The target is an HTH iclR-type domain-containing protein from a Gammaproteobacteria bacterium: MSINEMNKKYNSIEKCLYILSCFSTENSSMSLDEISEKTNFNITTTYRNLQTLIDFGYISRRMDRKYCIGPSFVYLSAVANKDLELSQV

The starting design is a 64-residue minibinder: MAEEYLKTFEEFMKKHPEREEIMENLAKILVKYGGIPADNKEALRIAAGHIIYNLIKKAEKENQ

In silico complex, binder last:
Amino acid sequence: MSINEMNKKYNSIEKCLYILSCFSTENSSMSLDEISEKTNFNITTTYRNLQTLIDFGYISRRMDRKYCIGPSFVYLSAVANKDLELSQV
Amino acid sequence: MAEEYLKTFEEFMKKHPEREEIMENLAKILVKYGGIPADNKEALRIAAGHIIYNLIKKAEKENQ
Repeated sequence: MSINEMNKKYNSIEKCLYILSCFSTENSSMSLDEISEKTNFNITTTYRNLQTLIDFGYISRRMDRKYCIGPSFVYLSAVANKDLELSQV
Repeated sequence: MAEEYLKTFEEFMKKHPEREEIMENLAKILVKYGGIPADNKEALRIAAGHIIYNLIKKAEKENQ
């Protein structure tokens, strides 16, 4: 599927999730270009969705300008575990 | 709120069953960085639903 077809197929929510899914591999940090290549989203789309993810803290930009998973996942797991664990154990 | 996030996840997956790979990868991230046990599927779905919920609400605010 071409870059243009990928950009048109998915809404902004799906594009953010697709970008996040790239960080499930052994590579814990990626440049903008690497993320664009892995998702097949163009650079402008990739950058815009990364900014959304950064705003939520799901992604962080390192000093070397690479992107990595951000701190918000720790908070989400704690909330989800408390609400569920108290009722299930 | 946990019930609302689980509902959000379920609705999202019902409309787009082909996105199972994306959700499997997101679950790996939640296990690795969020410390959720890999066998706690309900907690993984609630956390994923929370992310989807936030992204939906941001998209709605941008369209107002």

The site is largely helical. On the target, Ile13, Leu17, Leu20, Phe56, Ile69, Phe73 and Leu76 form a nonpolar surface, accompanied by polar groups such as Glu14, Ser21, Ser24 and the hydroxyl of Tyr58. The binder meets it mainly with its second and third helices. All structures and binding outcomes here are computer predictions, not measurements. Each variant changes the binder and is compared with the best design so far.

## Variant 1

The variant with Ile29 to Phe, Pro37 to Ser and Ala47 to Met is predicted to bind more weakly than the starting design. Phe29 keeps the target's Phe23 and Ile69 but loses Ser21, Ser24 and Phe73, suggesting that a rigid ring fits poorly. Met47 gains packing on target Leu76 and Ser77, while position 37 makes no lasting contact.

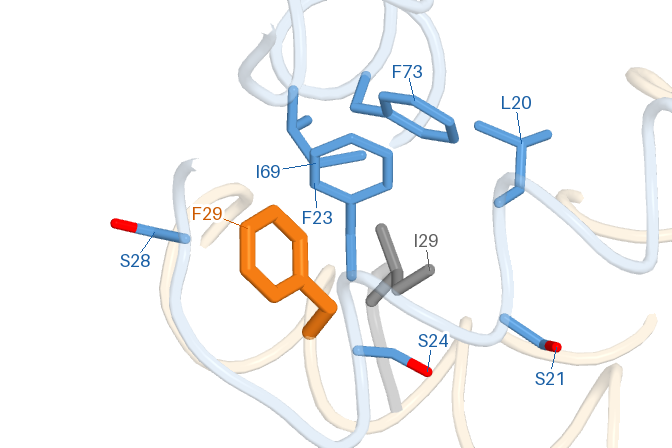
Ile29 to Phe near target Phe23, Ile69 and Phe73, with the old side chain gray, the new one orange and target residues blue. Each close-up shows one of several predicted models, with close polar atoms joined by dashes; the text goes by what most predictions agree on, which may be fewer bonds.

## Variant 2

Changing Arg19 to Gln, Leu55 to Val and Lys58 to Leu makes predicted binding far weaker, and no reliable complex emerges. Arg19 had formed a salt bridge with target Glu14, Leu55 had packed against target Ile13, Cys16, Leu17 and Phe56, and Lys58 against target Thr52 and Phe56. Lost charge and valine's shorter reach are both plausible causes.

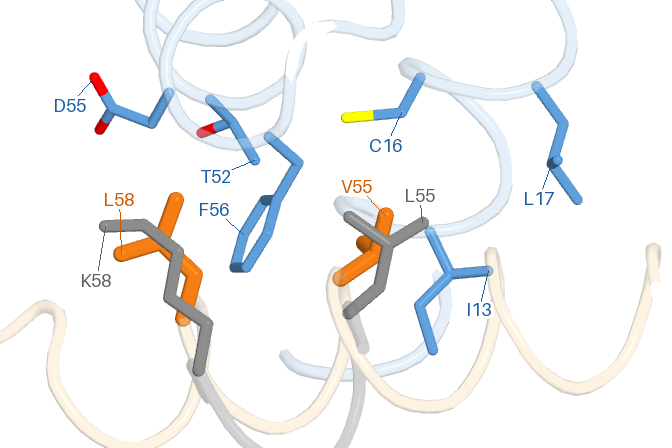
Leu55 to Val and Lys58 to Leu near target Ile13, Leu17, Thr52 and Phe56.

## Variant 3

With Ile29 to Leu, Lys32 to Ala and Asn54 to Asp, the modelled complex stays about as stable as before. Leu29 trades the target's Ser21 and Ser24 for Leu20, Asp54 preserves the hydrogen bond to target Tyr58, and position 32 only grazes the target. These look like near-equivalent exchanges, and the starting design is retained.

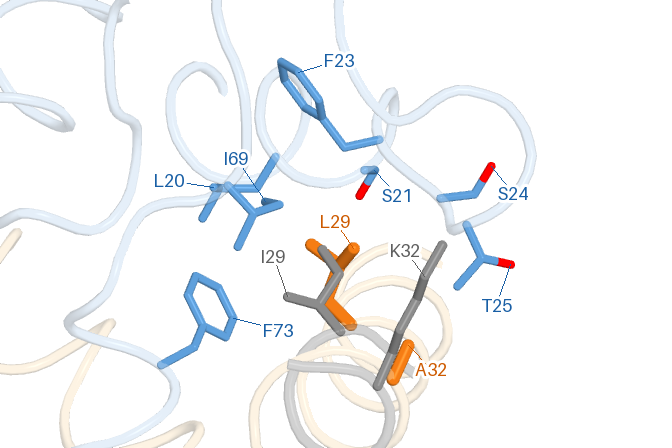
Ile29 to Leu and Lys32 to Ala near target Leu20, Phe23, Thr25 and Phe73.

## Variant 4

With Ile29 to Leu, Tyr33 to Glu and Ala47 to Glu, the predicted association seems to hold, and the starting design again stays. Glu33 keeps target Ile69 but loses Phe73. Leu29 reaches target Leu20 and Glu47 settles against target Leu76 and Ala80, which may compensate.

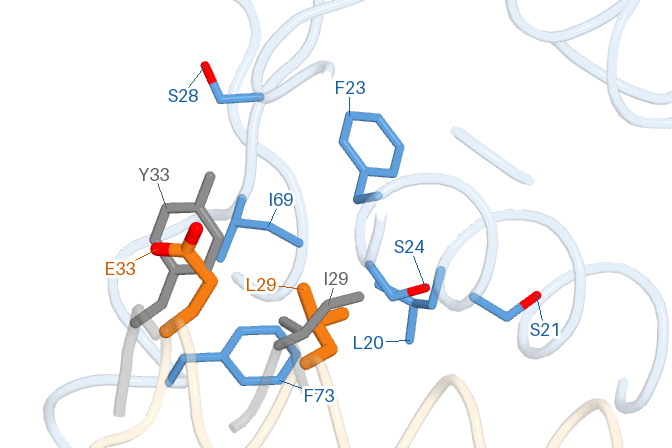
Ile29 to Leu and Tyr33 to Glu near target Leu20, Ile69 and Phe73.

## Variant 5

If Ala2 to Lys, Leu6 to Lys and Leu26 to Ile are tested together, the variant is expected to come out ahead of the starting design. Where Leu26 only brushed the target, Ile26 packs against its Leu20 and Ser21, so branching near the backbone may fill this space better. Position 2 loses its contact with target Asp83, and Lys6 makes no steady contact. All three changes are carried forward.

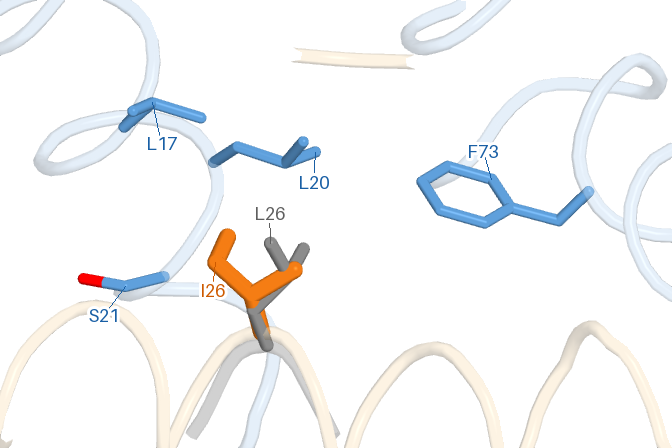
Leu26 to Ile near target Leu17, Leu20 and Ser21.

## Variant 6

The variant with Phe12 to Tyr, His50 to Tyr and Ile56 to Tyr is a weaker predicted binder than the best design so far. Tyr12 adds a hydrogen bond to target Glu14, Tyr50 reaches target Val79, and Tyr56 reaches target Tyr10. However, the binder's Ile26 leaves target Leu20, and its Asn54 loses the hydrogen bond to target Tyr58. The added bulk may displace existing contacts.

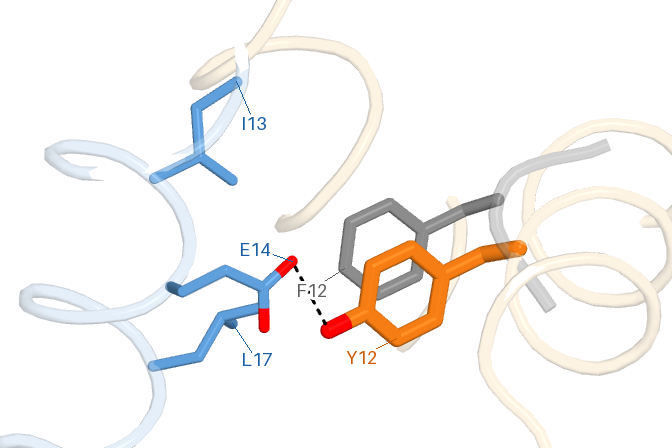
Phe12 to Tyr near target Ile13, Glu14 and Leu17.

## Variant 7

Changing Arg19 to Lys, Asn25 to Leu and Ile26 to Gly makes computed binding far weaker, leaving no dependable arrangement of the chains. Lysine keeps the charge facing target Glu14, but Leu25 puts a nonpolar group where asparagine met target Ser21 and Ser24. Glycine is a likely culprit, since it removes the side chain against target Leu20 and tends to destabilize helices.

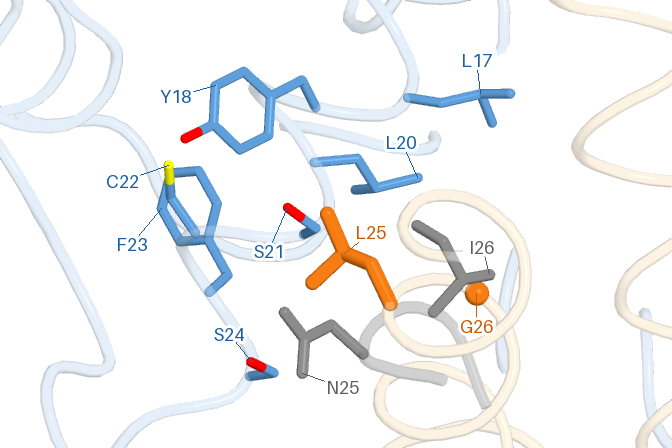
Asn25 to Leu and Ile26 to Gly, overlaid on the earlier design's pose, near target Leu20, Ser21 and Ser24.

## Variant 8

Owing to Ile22 to Asn, Ile36 to Asn and His50 to Trp, the predicted complex weakens greatly and cannot be placed with confidence. Ile22 had covered target Leu17 and Tyr18, and Ile36 had rested on target Ser77. Asparagine is a poor substitute in nonpolar packing, and tryptophan may crowd target Leu76, where His50 sat.

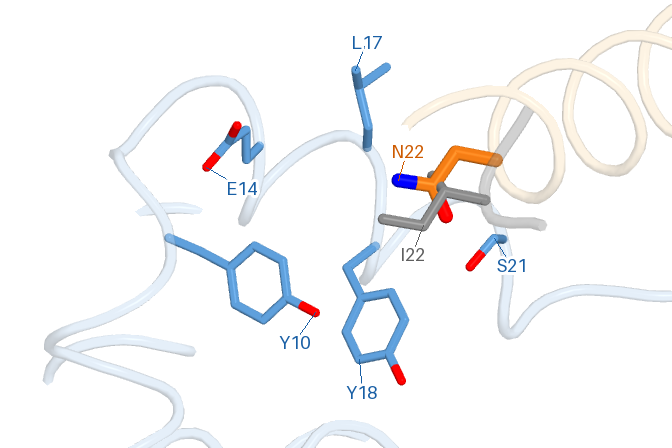
Ile22 to Asn near target Leu17, Tyr18 and Ser21.

## Variant 9

With Ile29 to Leu, Leu55 to Ile and Lys58 to Gln, the modelled association seems to deteriorate. Leu29 keeps most of its predecessor's partners. Ile55, however, loses target Phe56, and Gln58 gives up both the packing on target Thr52 and a salt bridge to target Asp55. This loosening of the third helix probably accounts for the decline.

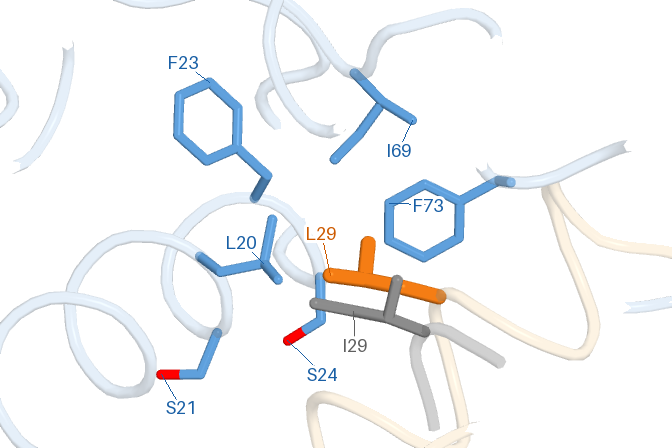
Ile29 to Leu near target Leu20, Phe23, Ile69 and Phe73.

## Variant 10

If Tyr5 to His, Phe12 to Leu and Ile22 to Val are tested, the variant is expected to fall far behind the best design so far. Leu12 no longer reaches target Leu17, Val22 loses target Tyr18, and the binder's Arg19 loses its salt bridge to target Glu14. His5 drops only a marginal contact. The smaller side chains appear to leave this nonpolar patch underfilled.

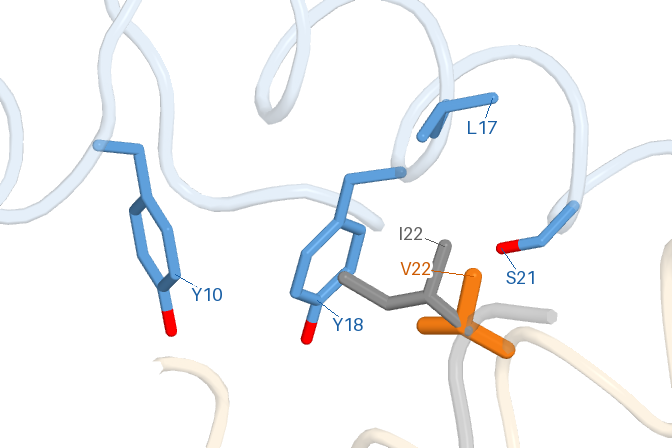
Ile22 to Val near target Leu17 and Tyr18.

## Variant 11

The variant with Glu18 to Phe, Ile46 to Val and Leu55 to Pro is predicted to bind far more weakly, with no credible bound structure. Phe18 removes a negative charge near target Glu14, while Val46 shortens a side chain that met target Ala80. Proline probably matters most, because it interrupts helical hydrogen bonding just where leucine packed against target Ile13, Cys16, Leu17 and Phe56.

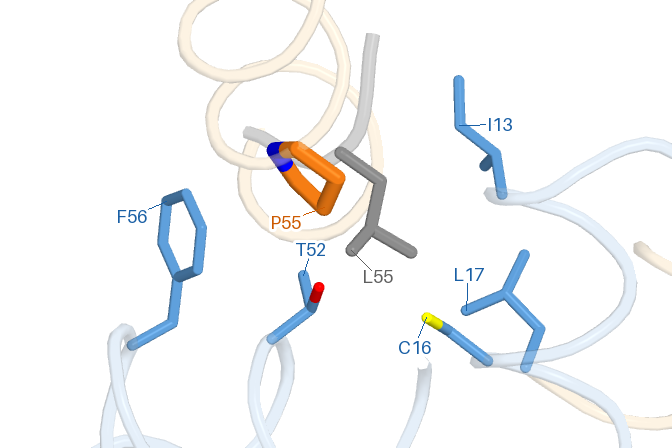
Leu55 to Pro near target Ile13, Cys16, Leu17 and Phe56.

## Variant 12

Changing Ile29 to Leu, Tyr33 to Trp and Leu55 to Phe makes predicted binding weaker. Leu29 loses target Ser21 and Ser24, while Trp33 extends to target Ser24 and Ser28, and Phe55 to target Leu53 and Tyr58. Meanwhile, the binder's Ile51 leaves target Phe73 and its Ile56 leaves target Ile13. The larger rings may gain contacts at their neighbours' expense.

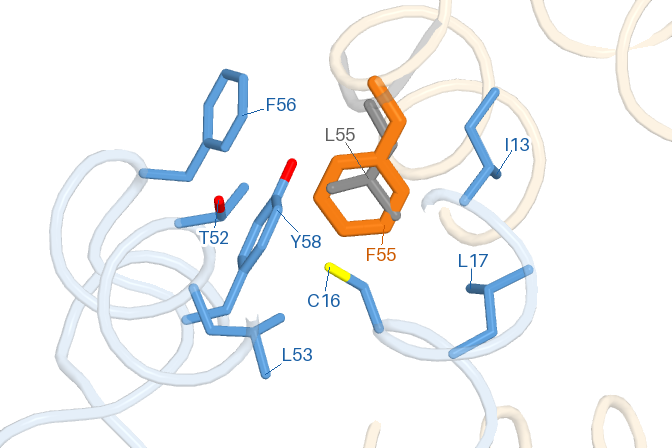
Leu55 to Phe near target Leu17, Leu53, Phe56 and Tyr58.

## Variant 13

Owing to Ala43 to Val, Ile51 to Val and Asn54 to Arg, the computed complex weakens sharply. Val51 keeps target Tyr58 but loses Phe73 and Leu76, suggesting a gap in the nonpolar interface. Arg54 retains asparagine's contacts with target Phe56 and Tyr58, and Val43 remains peripheral, although either could contribute.

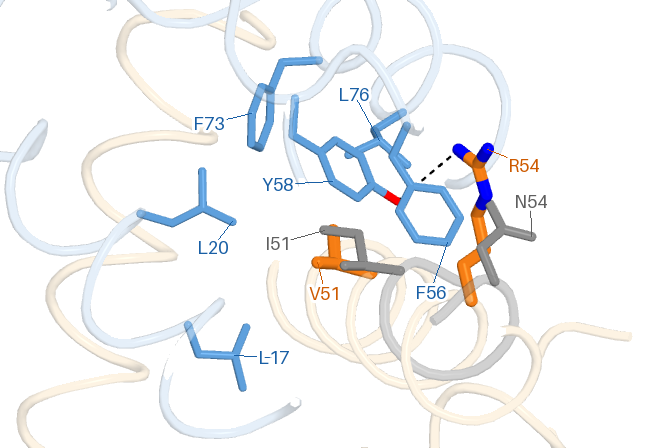
Ile51 to Val and Asn54 to Arg near target Phe56, Tyr58, Phe73 and Leu76.

## Variant 14

With Arg19 to Lys, Ile29 to Leu and Asn54 to Asp, the predicted association seems to improve, and all three changes are kept. Asp54 packs against target Tyr58 as well as hydrogen bonding to it, and Leu29 retains its nonpolar partners. Lys19 lies against target Glu14 without the former salt bridge, while the binder's His16 hydrogen bonds to that glutamate. The contacts do not clearly explain the gain, and Leu29 and Asp54 brought none in variant 3.

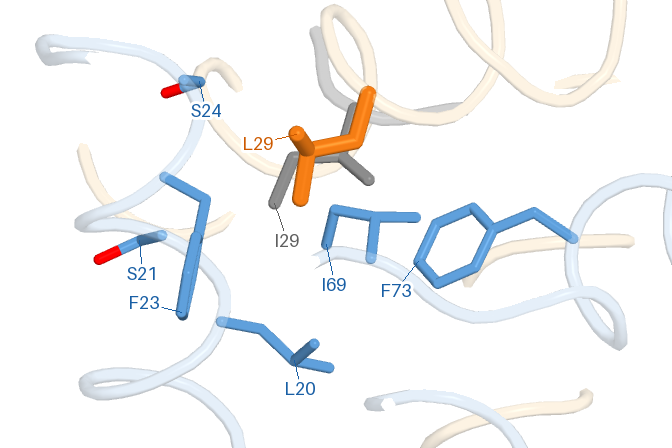
Ile29 to Leu near target Leu20, Phe23, Ile69 and Phe73.

## Variant 15

If His16 to Asp, Ile26 to Phe and Ala43 to Ile are tested, the variant is expected to finish far behind the best design so far. Asp16 loses the hydrogen bond to target Glu14, whose like charge may repel it. Phe26 keeps target Leu17 and Leu20 but loses Ser21, and position 43 shifts from target Ala80 to Leu84, so excess bulk may also contribute.

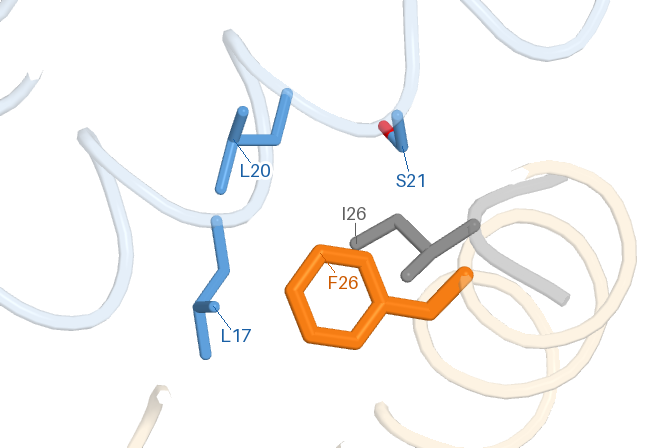
Ile26 to Phe near target Leu17, Leu20 and Ser21.

## Variant 16

The variant with Tyr5 to Val, Asp54 to Glu and Leu55 to Thr is a far weaker predicted binder. Small, polar Thr55 retains only target Ile13, abandoning Cys16, Leu17 and Phe56, which is probably the main loss. Glu54 still hydrogen bonds to target Tyr58 but no longer packs against it, and Val5 loses a faint contact with target Val79.

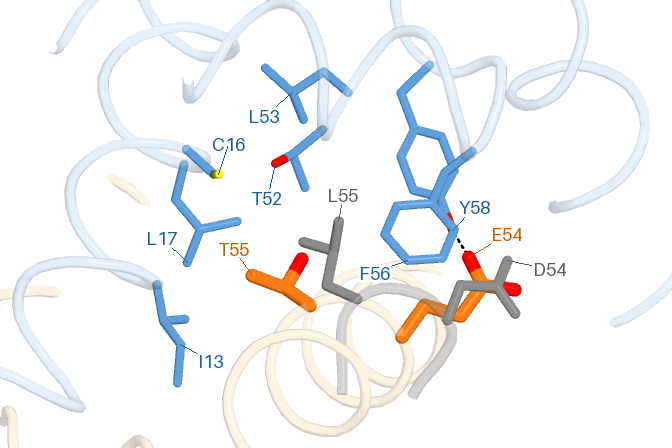
Leu55 to Thr and Asp54 to Glu near target Ile13, Leu17, Phe56 and Tyr58.

## Variant 17

Changing Phe9 to Tyr, Asn25 to Arg and Ala48 to Gln makes predicted binding stronger, and all three are carried forward. Arg25 keeps target Ser21 but loses Ser24, and neither Tyr9 nor Gln48 makes steady contact. Elsewhere, the binder's Tyr5 and His50 gain target Val79 while its Ile51 loses target Phe73. No direct contact accounts for the improvement, which may reflect a small shift of the helices.

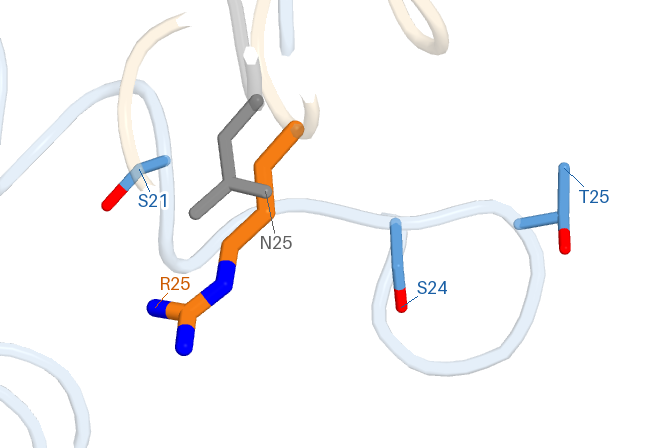
Asn25 to Arg near target Ser21, Ser24 and Thr25.

## Variant 18

Owing to Ile22 to Leu, Tyr33 to Trp and Asp54 to Met, the modelled complex weakens. Met54 keeps target Phe56 but loses Tyr58, including the hydrogen bond, and Leu22 loses target Ser21. Trp33 again reaches target Ser24 and Ser28, apparently without offsetting these losses.

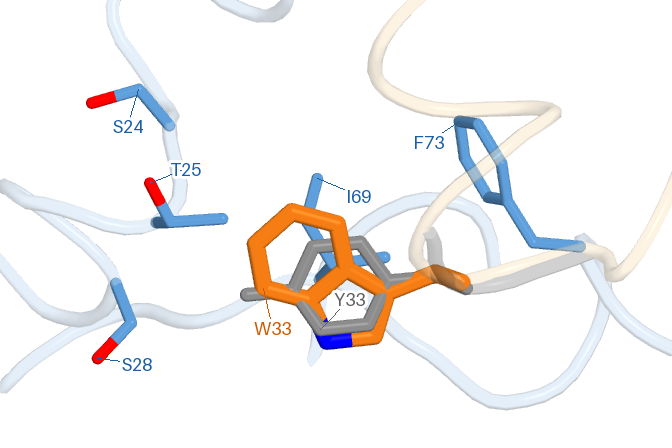
Tyr33 to Trp near target Ser24, Ser28, Ile69 and Phe73.

## The resulting design

The best design overall is variant 17, which also carries the changes of variants 5 and 14: MKEEYKKTYEEFMKKHPEKEEIMERIAKLLVKYGGIPADNKEALRIAQGHIIYDLIKKAEKENQ

It is predicted to bind far better than the starting design, with a confidently modelled interface.

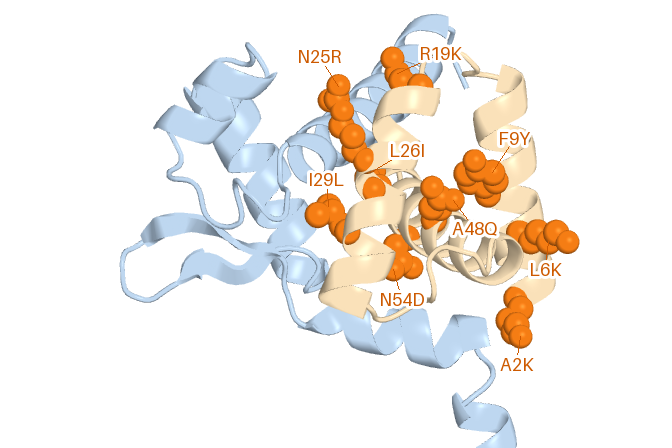
The final complex, with the target pale blue, the binder pale orange and side chains that differ from the start as orange spheres.

Because changes came in groups, preferences at single positions remain inferences. The predictions favor closely fitted aliphatic side chains on the binder: Ile22 over target Leu17 and Tyr18, Ile26 against target Leu17, Leu20 and Ser21, Leu or Ile at 29 against target Phe23, Ile69 and Phe73, and Ile51 against target Tyr58 and Leu76. Leu55, spanning target Ile13, Cys16, Leu17 and Phe56, is the most consistent case, since every variant replacing it fares worse. The binder's Phe12 adds an aromatic ring over target Leu17.

Around this core, the predictions favor a short hydrogen-bonding residue, Asp or Asn, at binder position 54 facing target Tyr58. They also favor His16 and a basic residue at 19 beside target Glu14, and Lys58 beside target Phe56. They disfavor shrinking the core side chains or making them polar, placing glycine or proline in the contacting helices, adding negative charge near target Glu14, and introducing larger rings, even where these reach more of the target.